Side-chain swaps in a minibinder against an Abi-like protein

The target is an Abi-like protein from Sphingomonadaceae: MTGQSDQRDSDSRQKLLRLMMSALDFRHALSAATFLLEDVDWTKSYRSEELRRFKCYETTMVVSYARPFTQARGHGAPFGWKLIKPAFQINEAEAALHSRLMDSRNRLHAHSDGYTTLIRPEIWRSDLPNGSTFDFLAIMGGEQLVFAENDVEAIHAFLWKLRHHVDNAVQSYPAPRDGIPIVVADMFGARTEDG

The starting binder is: MEEIKREIEEVKHEMRILGQMAIDSGSEEARGYFNELIAILGFVMVNLDKAEATDDEGLKEQYKDRIRVLLEEIYEVQDQLREVLAR

Predicted starting complex, target first:
Amino acid sequence: MTGQSDQRDSDSRQKLLRLMMSALDFRHALSAATFLLEDVDWTKSYRSEELRRFKCYETTMVVSYARPFTQARGHGAPFGWKLIKPAFQINEAEAALHSRLMDSRNRLHAHSDGYTTLIRPEIWRSDLPNGSTFDFLAIMGGEQLVFAENDVEAIHAFLWKLRHHVDNAVQSYPAPRDGIPIVVADMFGARTEDG
Amino acid sequence: MEEIKREIEEVKHEMRILGQMAIDSGSEEARGYFNELIAILGFVMVNLDKAEATDDEGLKEQYKDRIRVLLEEIYEVQDQLREVLAR
Repeated sequence: MTGQSDQRDSDSRQKLLRLMMSALDFRHALSAATFLLEDVDWTKSYRSEELRRFKCYETTMVVSYARPFTQARGHGAPFGWKLIKPAFQINEAEAALHSRLMDSRNRLHAHSDGYTTLIRPEIWRSDLPNGSTFDFLAIMGGEQLVFAENDVEAIHAFLWKLRHHVDNAVQSYPAPRDGIPIVVADMFGARTEDG
Repeated sequence: MEEIKREIEEVKHEMRILGQMAIDSGSEEARGYFNELIAILGFVMVNLDKAEATDDEGLKEQYKDRIRVLLEEIYEVQDQLREVLAR
């Protein structure tokens, strides 16, 4: 009796947590797509600082979008479309965008010795005044945008639709009975004691 | 493509000379400019790879235009580095 009620409450809490975490990730991805559309003129050639900034937006868009679908060790099942059906119906174009976003995220990790996929190291040897040598590691990386303007426009529209349905699913869930803290870090000096 | 590739190699050669001078100077400011040159060259090399990989002449010209803008940035930073080294 008590065990079944506790299991049902635990399952419901895990699903709600997954929806809320996914909602935050999709909102973050949507923000990044929005900044790309607002800031980038795809017909213009930019200097390195602006290229680095735009790549930060694109990387955030890709990584934040992919995070809900990636199973984390020790956590519940990843986000799946069934969590927002039947109201949400993914179409063929949107499924292709999903695949491209997931592939792009995977390529960000494919060349990594753990951290970066965009490094082209070259060693440039320099002689020091004391007679020894110093090897300078010239780190040359690709920070070019992968998605064209029309791709980002389609991703933005897709994220608007997706965000809407995930938000609705969150609002339809029963409120947590014990107010489980989702974010353990709080604002400066503020923390709820009621949990 | 060969003209841009030759210009890039000439730029890399000059950057090695300036990098040696920056190291010899012991100046943190000079080292900073040299590090910035390396970062900009990274964008150049990525766009060169993209330009060589595509058969689309429109895209190829876009990548080449990006390289030209980035090379202008390199020349500007090289001048800034020379000014610091001249102090």

All structures and binding effects here are computed estimates, and only experiment could confirm them.

The first candidate is Q20A/Q62K. The binder's Gln20, in helix 1, rests on target Ser126, while Gln62, in helix 3, grazes target Ser45. The change is predicted to help binding, and this design becomes the incumbent, the best so far. Ala20 only brushes target Ser126 and Leu128, but Lys62 hydrogen-bonds to the backbone of target Trp42. A lysine reaching a backbone carbonyl could explain the gain, though neither swap is tested alone.

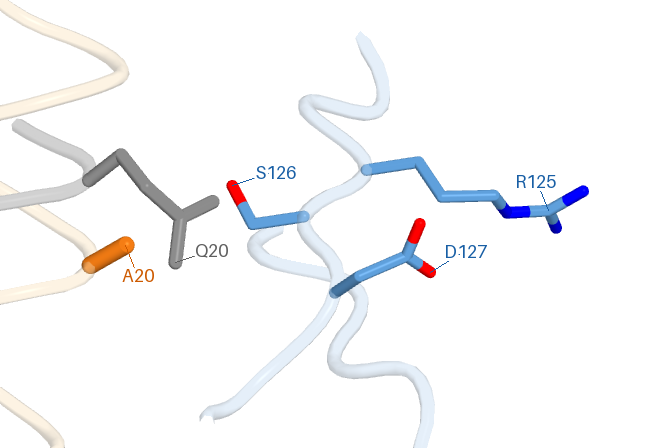
Q20A beside target Arg125, Ser126 and Asp127, with the old side chain gray, the new one orange and target residues blue. Dashes in these pictures mark polar contacts in a single prediction; a bond that most other predictions lack is treated as absent in the text.

Next is R16K/E76D. Binder Arg16 lies against target Trp124, and Glu76 forms a salt bridge with target Arg47. The modelled association seems to hold, and the incumbent stays. Both contacts survive, probably because each swap preserves the charge and the shorter side chains still reach.

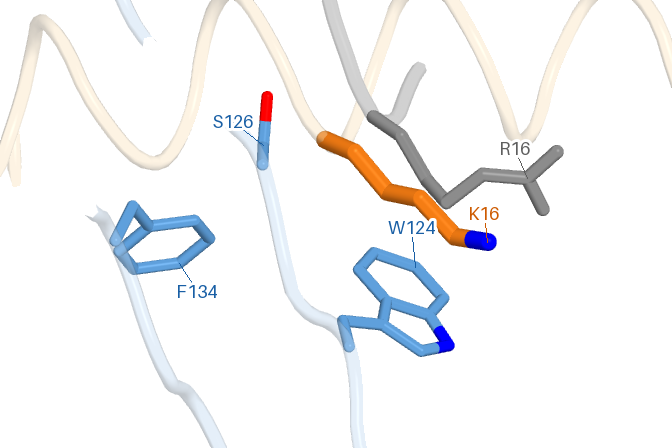
R16K with target Trp124, Ser126 and Phe134.

In M15K/E73D, the outgoing Met15 packs against target Trp124. Glu73, in helix 3, sits against target Arg47 and Ser48, hydrogen-bonding to the serine's side chain and backbone. Against the incumbent, the computed outcome is strongly negative, and the pair is dropped. No reliable binding arrangement emerges. Lysine brings charge to a hydrophobic contact, and aspartate may be too short for the hydrogen bonds; either could be responsible.

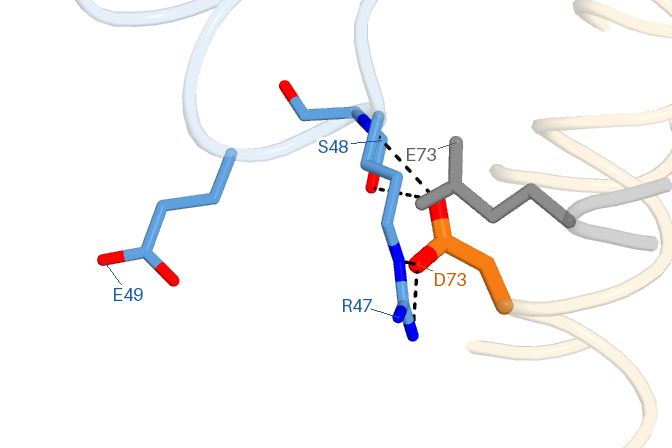
E73D with target Arg47, Ser48 and Glu49.

K50E reverses the charge of a helix 2 residue that leans on target Gln144. The swap is predicted to spare affinity and is not adopted. Glu50 hardly meets Gln144, while binder Asn47 gains a hydrogen bond to it. The lysine's packing appears dispensable.

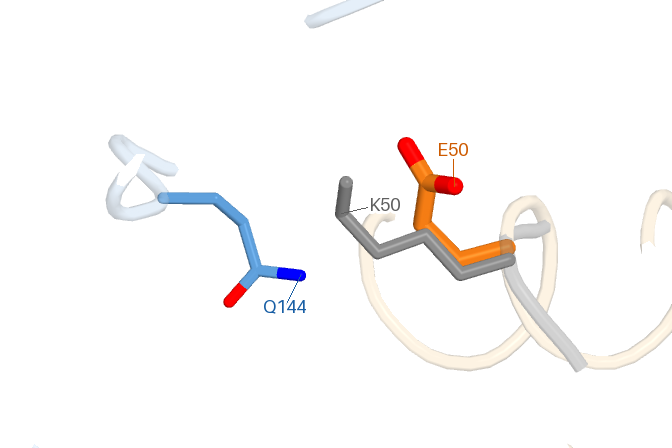
K50E beside target Gln144.

R31S/E73L replaces binder Arg31, which skims target Phe136, and Glu73, the partner of target Ser48. This variant is expected to lose much of its affinity and is discarded. The model finds no dependable placement for it. Since Arg31 touches so little, suspicion falls on Leu73, whose side chain cannot hydrogen-bond.

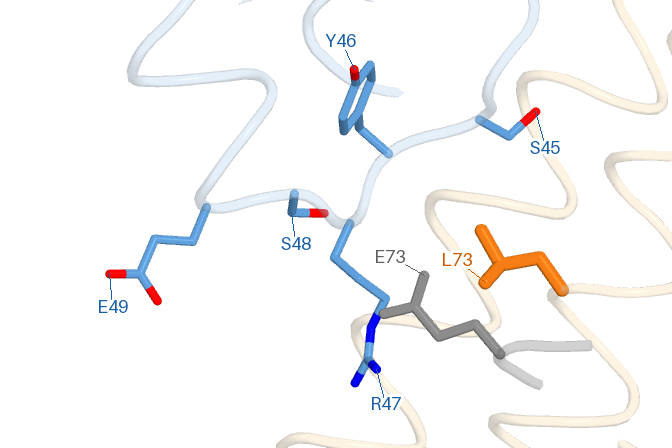
E73L with target residues Ser45 through Glu49.

F34E/E73L makes the same swap opposite target Ser48 and also replaces Phe34, a helix 2 residue nestled against target Trp124 and Phe136. The change is predicted to hurt binding badly, so the incumbent stands. Again the complex is uncertain. A carboxylate should suit that aromatic patch poorly, but its cost cannot be separated from that of Leu73.

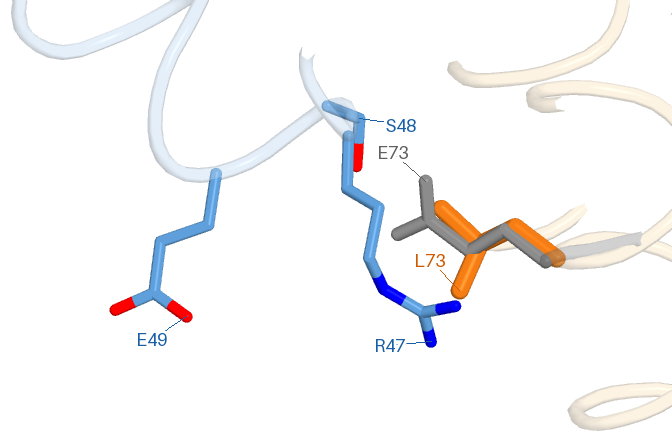
E73L in superimposed designs, with target Arg47, Ser48 and Glu49.

D49Q/E73M alters binder Asp49, salt-bridged to target Arg120, along with Glu73 and its hydrogen bonds to target Ser48. The modelled association seems to deteriorate, and neither swap is kept. The binder sits differently, with Gln49 hydrogen-bonded to the backbone of target Asn130 and Met73 lacking a stable partner. Removing acids that face target arginines plausibly unsettles the original arrangement.

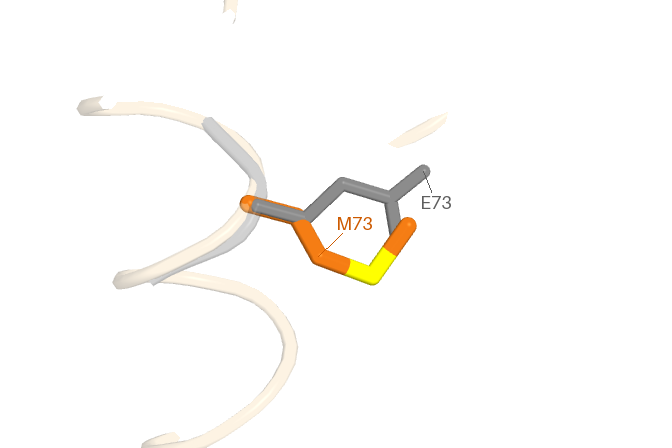
E73M in superimposed designs, with no target residue near enough to draw.

In I23M/V46I, the binder's Ile23 starts against target Phe134, and Val46 against target Gln144. The computed outcome is flat, leaving the incumbent in place. Met23 now touches both Phe134 and Phe136, Ile46 shifts to target Gly142, and binder Asn47 hydrogen-bonds to Gln144. These sites apparently tolerate modest changes in hydrophobic shape.

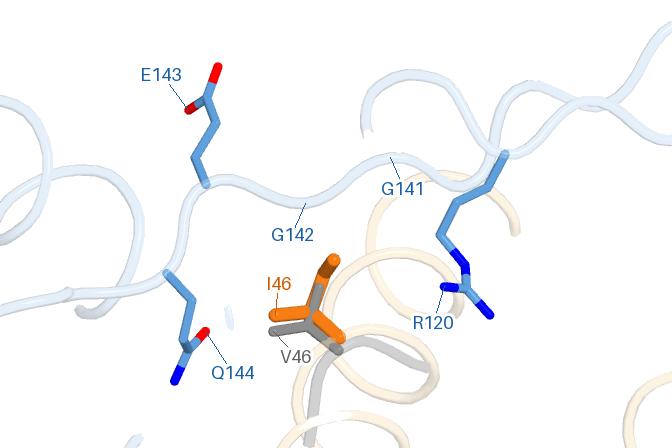
V46I with target Arg120 and Gly141 through Gln144.

K50A trims the binder lysine that rests on target Gln144. The swap is predicted to leave affinity intact and is not carried forward. Ala50 makes only glancing contact. With lysine, glutamate and alanine faring alike, this side chain probably contributes little here.

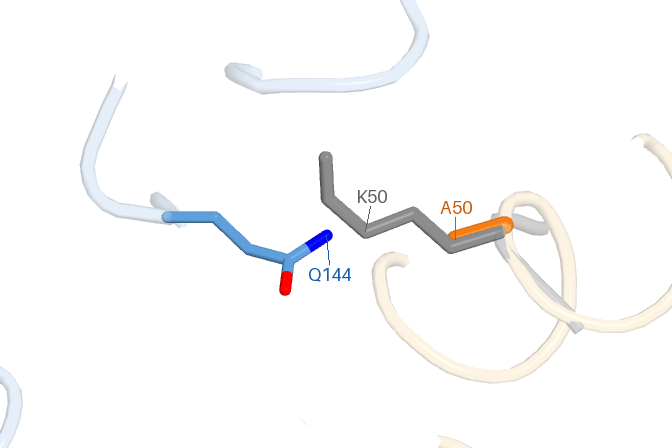
K50A beside target Gln144.

F43V/D65E changes binder Phe43, in helix 2, which packs against target Ser48, Leu51, Arg52 and Glu143, and Asp65, which hydrogen-bonds to target Ser45. The variant is expected to lose affinity and is set aside. Val43 retains only Glu143, and Glu65 scarcely reaches Ser45, although binder Asn47 bonds to target Gln144. Valine may be too short to reach the target's helix, but the lost Ser45 bond could also matter.

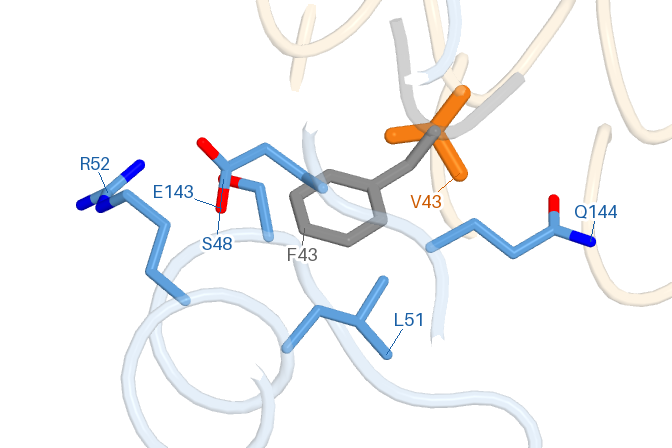
F43V with target Ser48, Leu51, Arg52, Glu143 and Gln144.

N47D puts an acid in place of binder Asn47, a helix 2 residue in light contact with target Gln144. The change is predicted to help binding, and it joins Q20A/Q62K in the new incumbent. Asp47 hydrogen-bonds to Gln144, as do binder Arg66 and the backbone of Phe43, while Lys50 bonds to the backbone of target Leu145. Asn47 also bonded to Gln144 in earlier candidates without a net gain, so the benefit likely comes from the wider network, which a carboxylate may help organize.

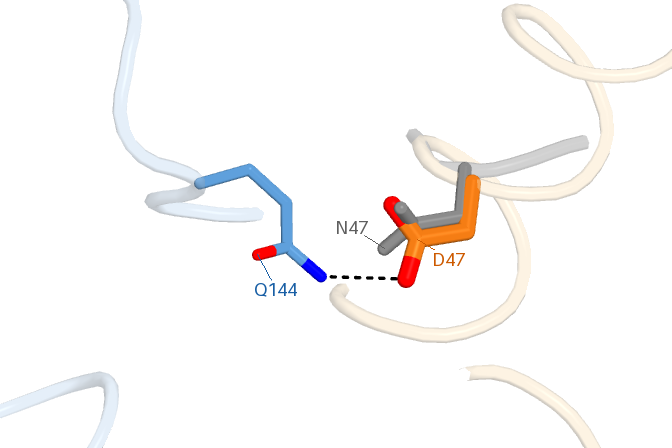
N47D beside target Gln144.

F43K/R66K replaces binder Phe43, settled between the target's Leu51 helix and Gln144 loop, and Arg66, which touches target Ser45 and bonds to Gln144. The modelled association seems to deteriorate sharply, and the incumbent remains. The binder docks another way, with neither lysine holding a contact. Charge beside target Leu51 and Arg52 is probably unwelcome, and lysine may not reproduce the arginine's hydrogen bonding.

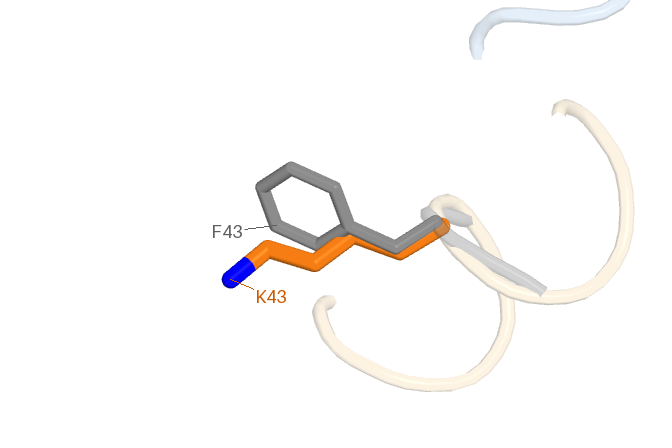
F43K in superimposed designs, with no target residue near enough to draw.

R16F/E73Q exchanges binder Arg16, lying on target Trp124, and Glu73, bonded to target Ser48. The computed outcome is strongly negative, and both swaps are dropped. No trustworthy complex results. Glutamine has glutamate's length without its charge, which suggests that the charge matters near target Arg47, though the bulky Phe16 could share the blame.

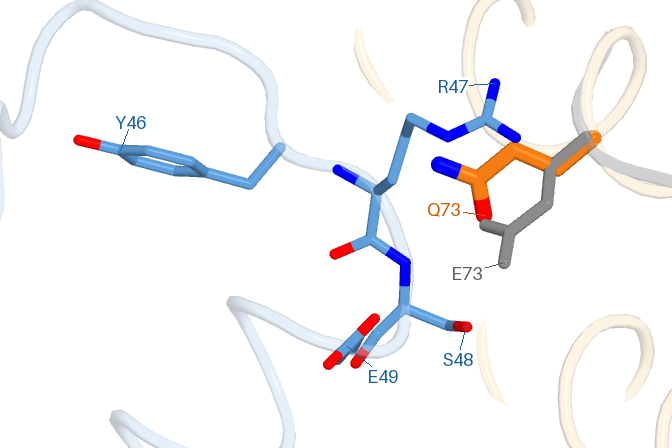
E73Q in superimposed designs, with target Tyr46 through Glu49.

F43A removes the binder ring that contacts target Ser48, Leu51, Arg52, Glu143 and Gln144. The swap is predicted to compromise affinity severely and is not kept. The binder moves, and Ala43 has no lasting contact. This single swap isolates the position, suggesting that its hydrophobic bulk holds the binder in place.

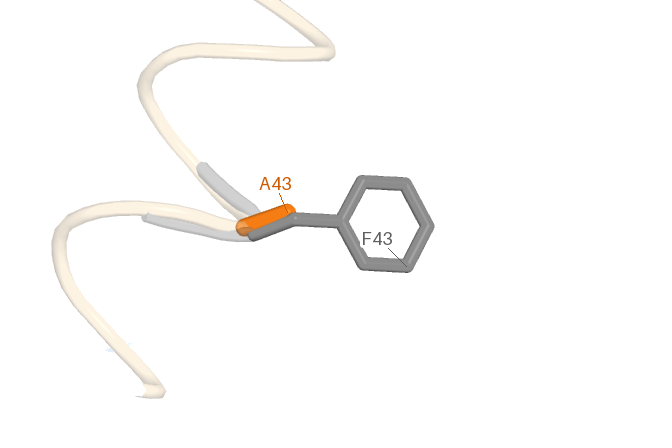
F43A in superimposed designs, with no target residue near enough to draw.

I17T/F43L changes binder Ile17, in helix 1 with no consistent target contact, and Phe43, which spans target Leu51 and Gln144. The variant is expected to gain affinity and becomes the incumbent. Thr17 grazes target Ser126. Leu43 gives up Arg52 and Glu143 but keeps Ser48, Leu51 and Gln144, including the backbone hydrogen bond. Elsewhere, binder Lys12 packs against target Trp124, Arg16 pairs with target Glu122, and Leu70 reaches target Leu51. Leucine may fill the site better than valine or alanine while seating more snugly than phenylalanine, although Thr17 may contribute too.

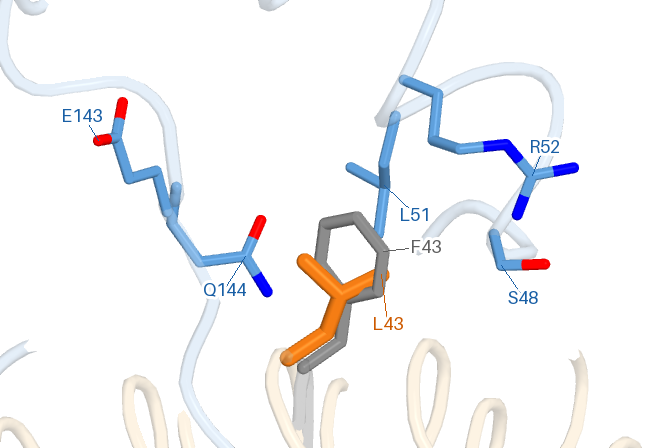
F43L with target Ser48, Leu51, Arg52, Glu143 and Gln144.

K12Q neutralizes a helix 1 lysine that forms a salt bridge with target Glu122 and lies along target Trp124 and Met140. The change is predicted to hurt binding greatly, so the incumbent is retained. Gln12 only brushes Met140, binder Ile38 loses that same methionine, and Leu70 loses target Leu51. Lysine probably supplies both a complementary charge and a long nonpolar stem, and its removal seems to loosen the interface more widely.

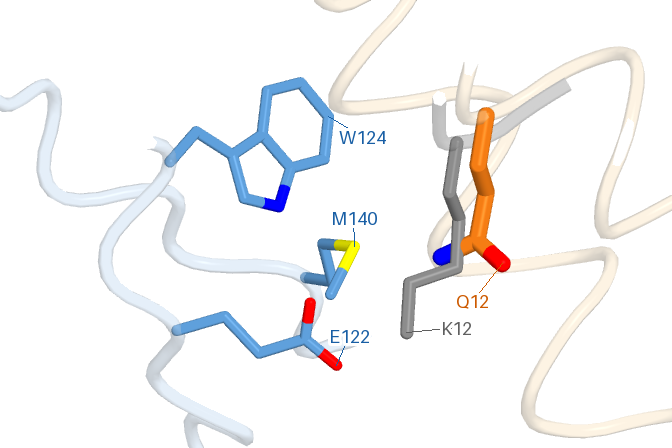
K12Q with target Glu122, Trp124 and Met140.

The best design overall carries I17T/Q20A/F43L/N47D/Q62K. It has a confidently modelled interface and is predicted to bind far better than the start.

Its sequence is: MEEIKREIEEVKHEMRTLGAMAIDSGSEEARGYFNELIAILGLVMVDLDKAEATDDEGLKEKYKDRIRVLLEEIYEVQDQLREVLAR

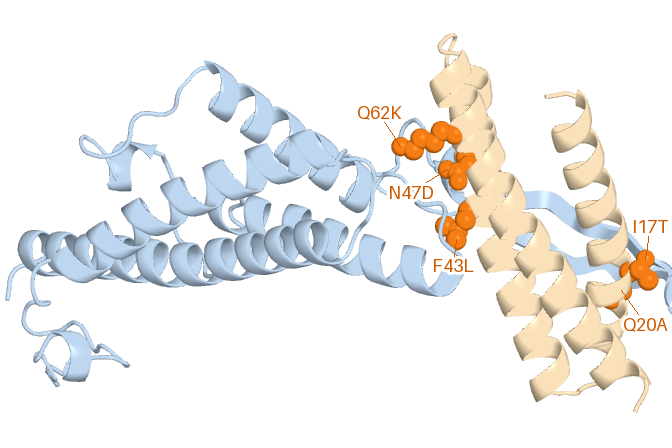
The final complex, with the target pale blue, the binder pale orange and side chains that differ from the start as orange spheres.

The predictions favor a binder that covers the target's Trp124, Phe134, Phe136 and Met140 with hydrophobic side chains, here Met15, Ile23, Phe34, Ile38 and Leu41. Beside that patch they favor a long, positive residue at binder position 12, facing target Glu122. Position 43 calls for a substantial hydrophobic side chain against target Leu51, with leucine in the best design, and aspartate is preferred at binder position 47, in the network with Arg66 around target Gln144.

The models also favor keeping binder Glu73 against target Arg47 and Ser48: every candidate replacing it fares worse, although each carries a second swap. Acids at binder positions 49 and 76 complement target Arg120 and Arg47, while position 50 appears permissive. The predictions argue against neutralizing Lys12, against small or charged residues at position 43 and, more tentatively, against putting charge at positions 15 and 34 on the target's aromatic patch.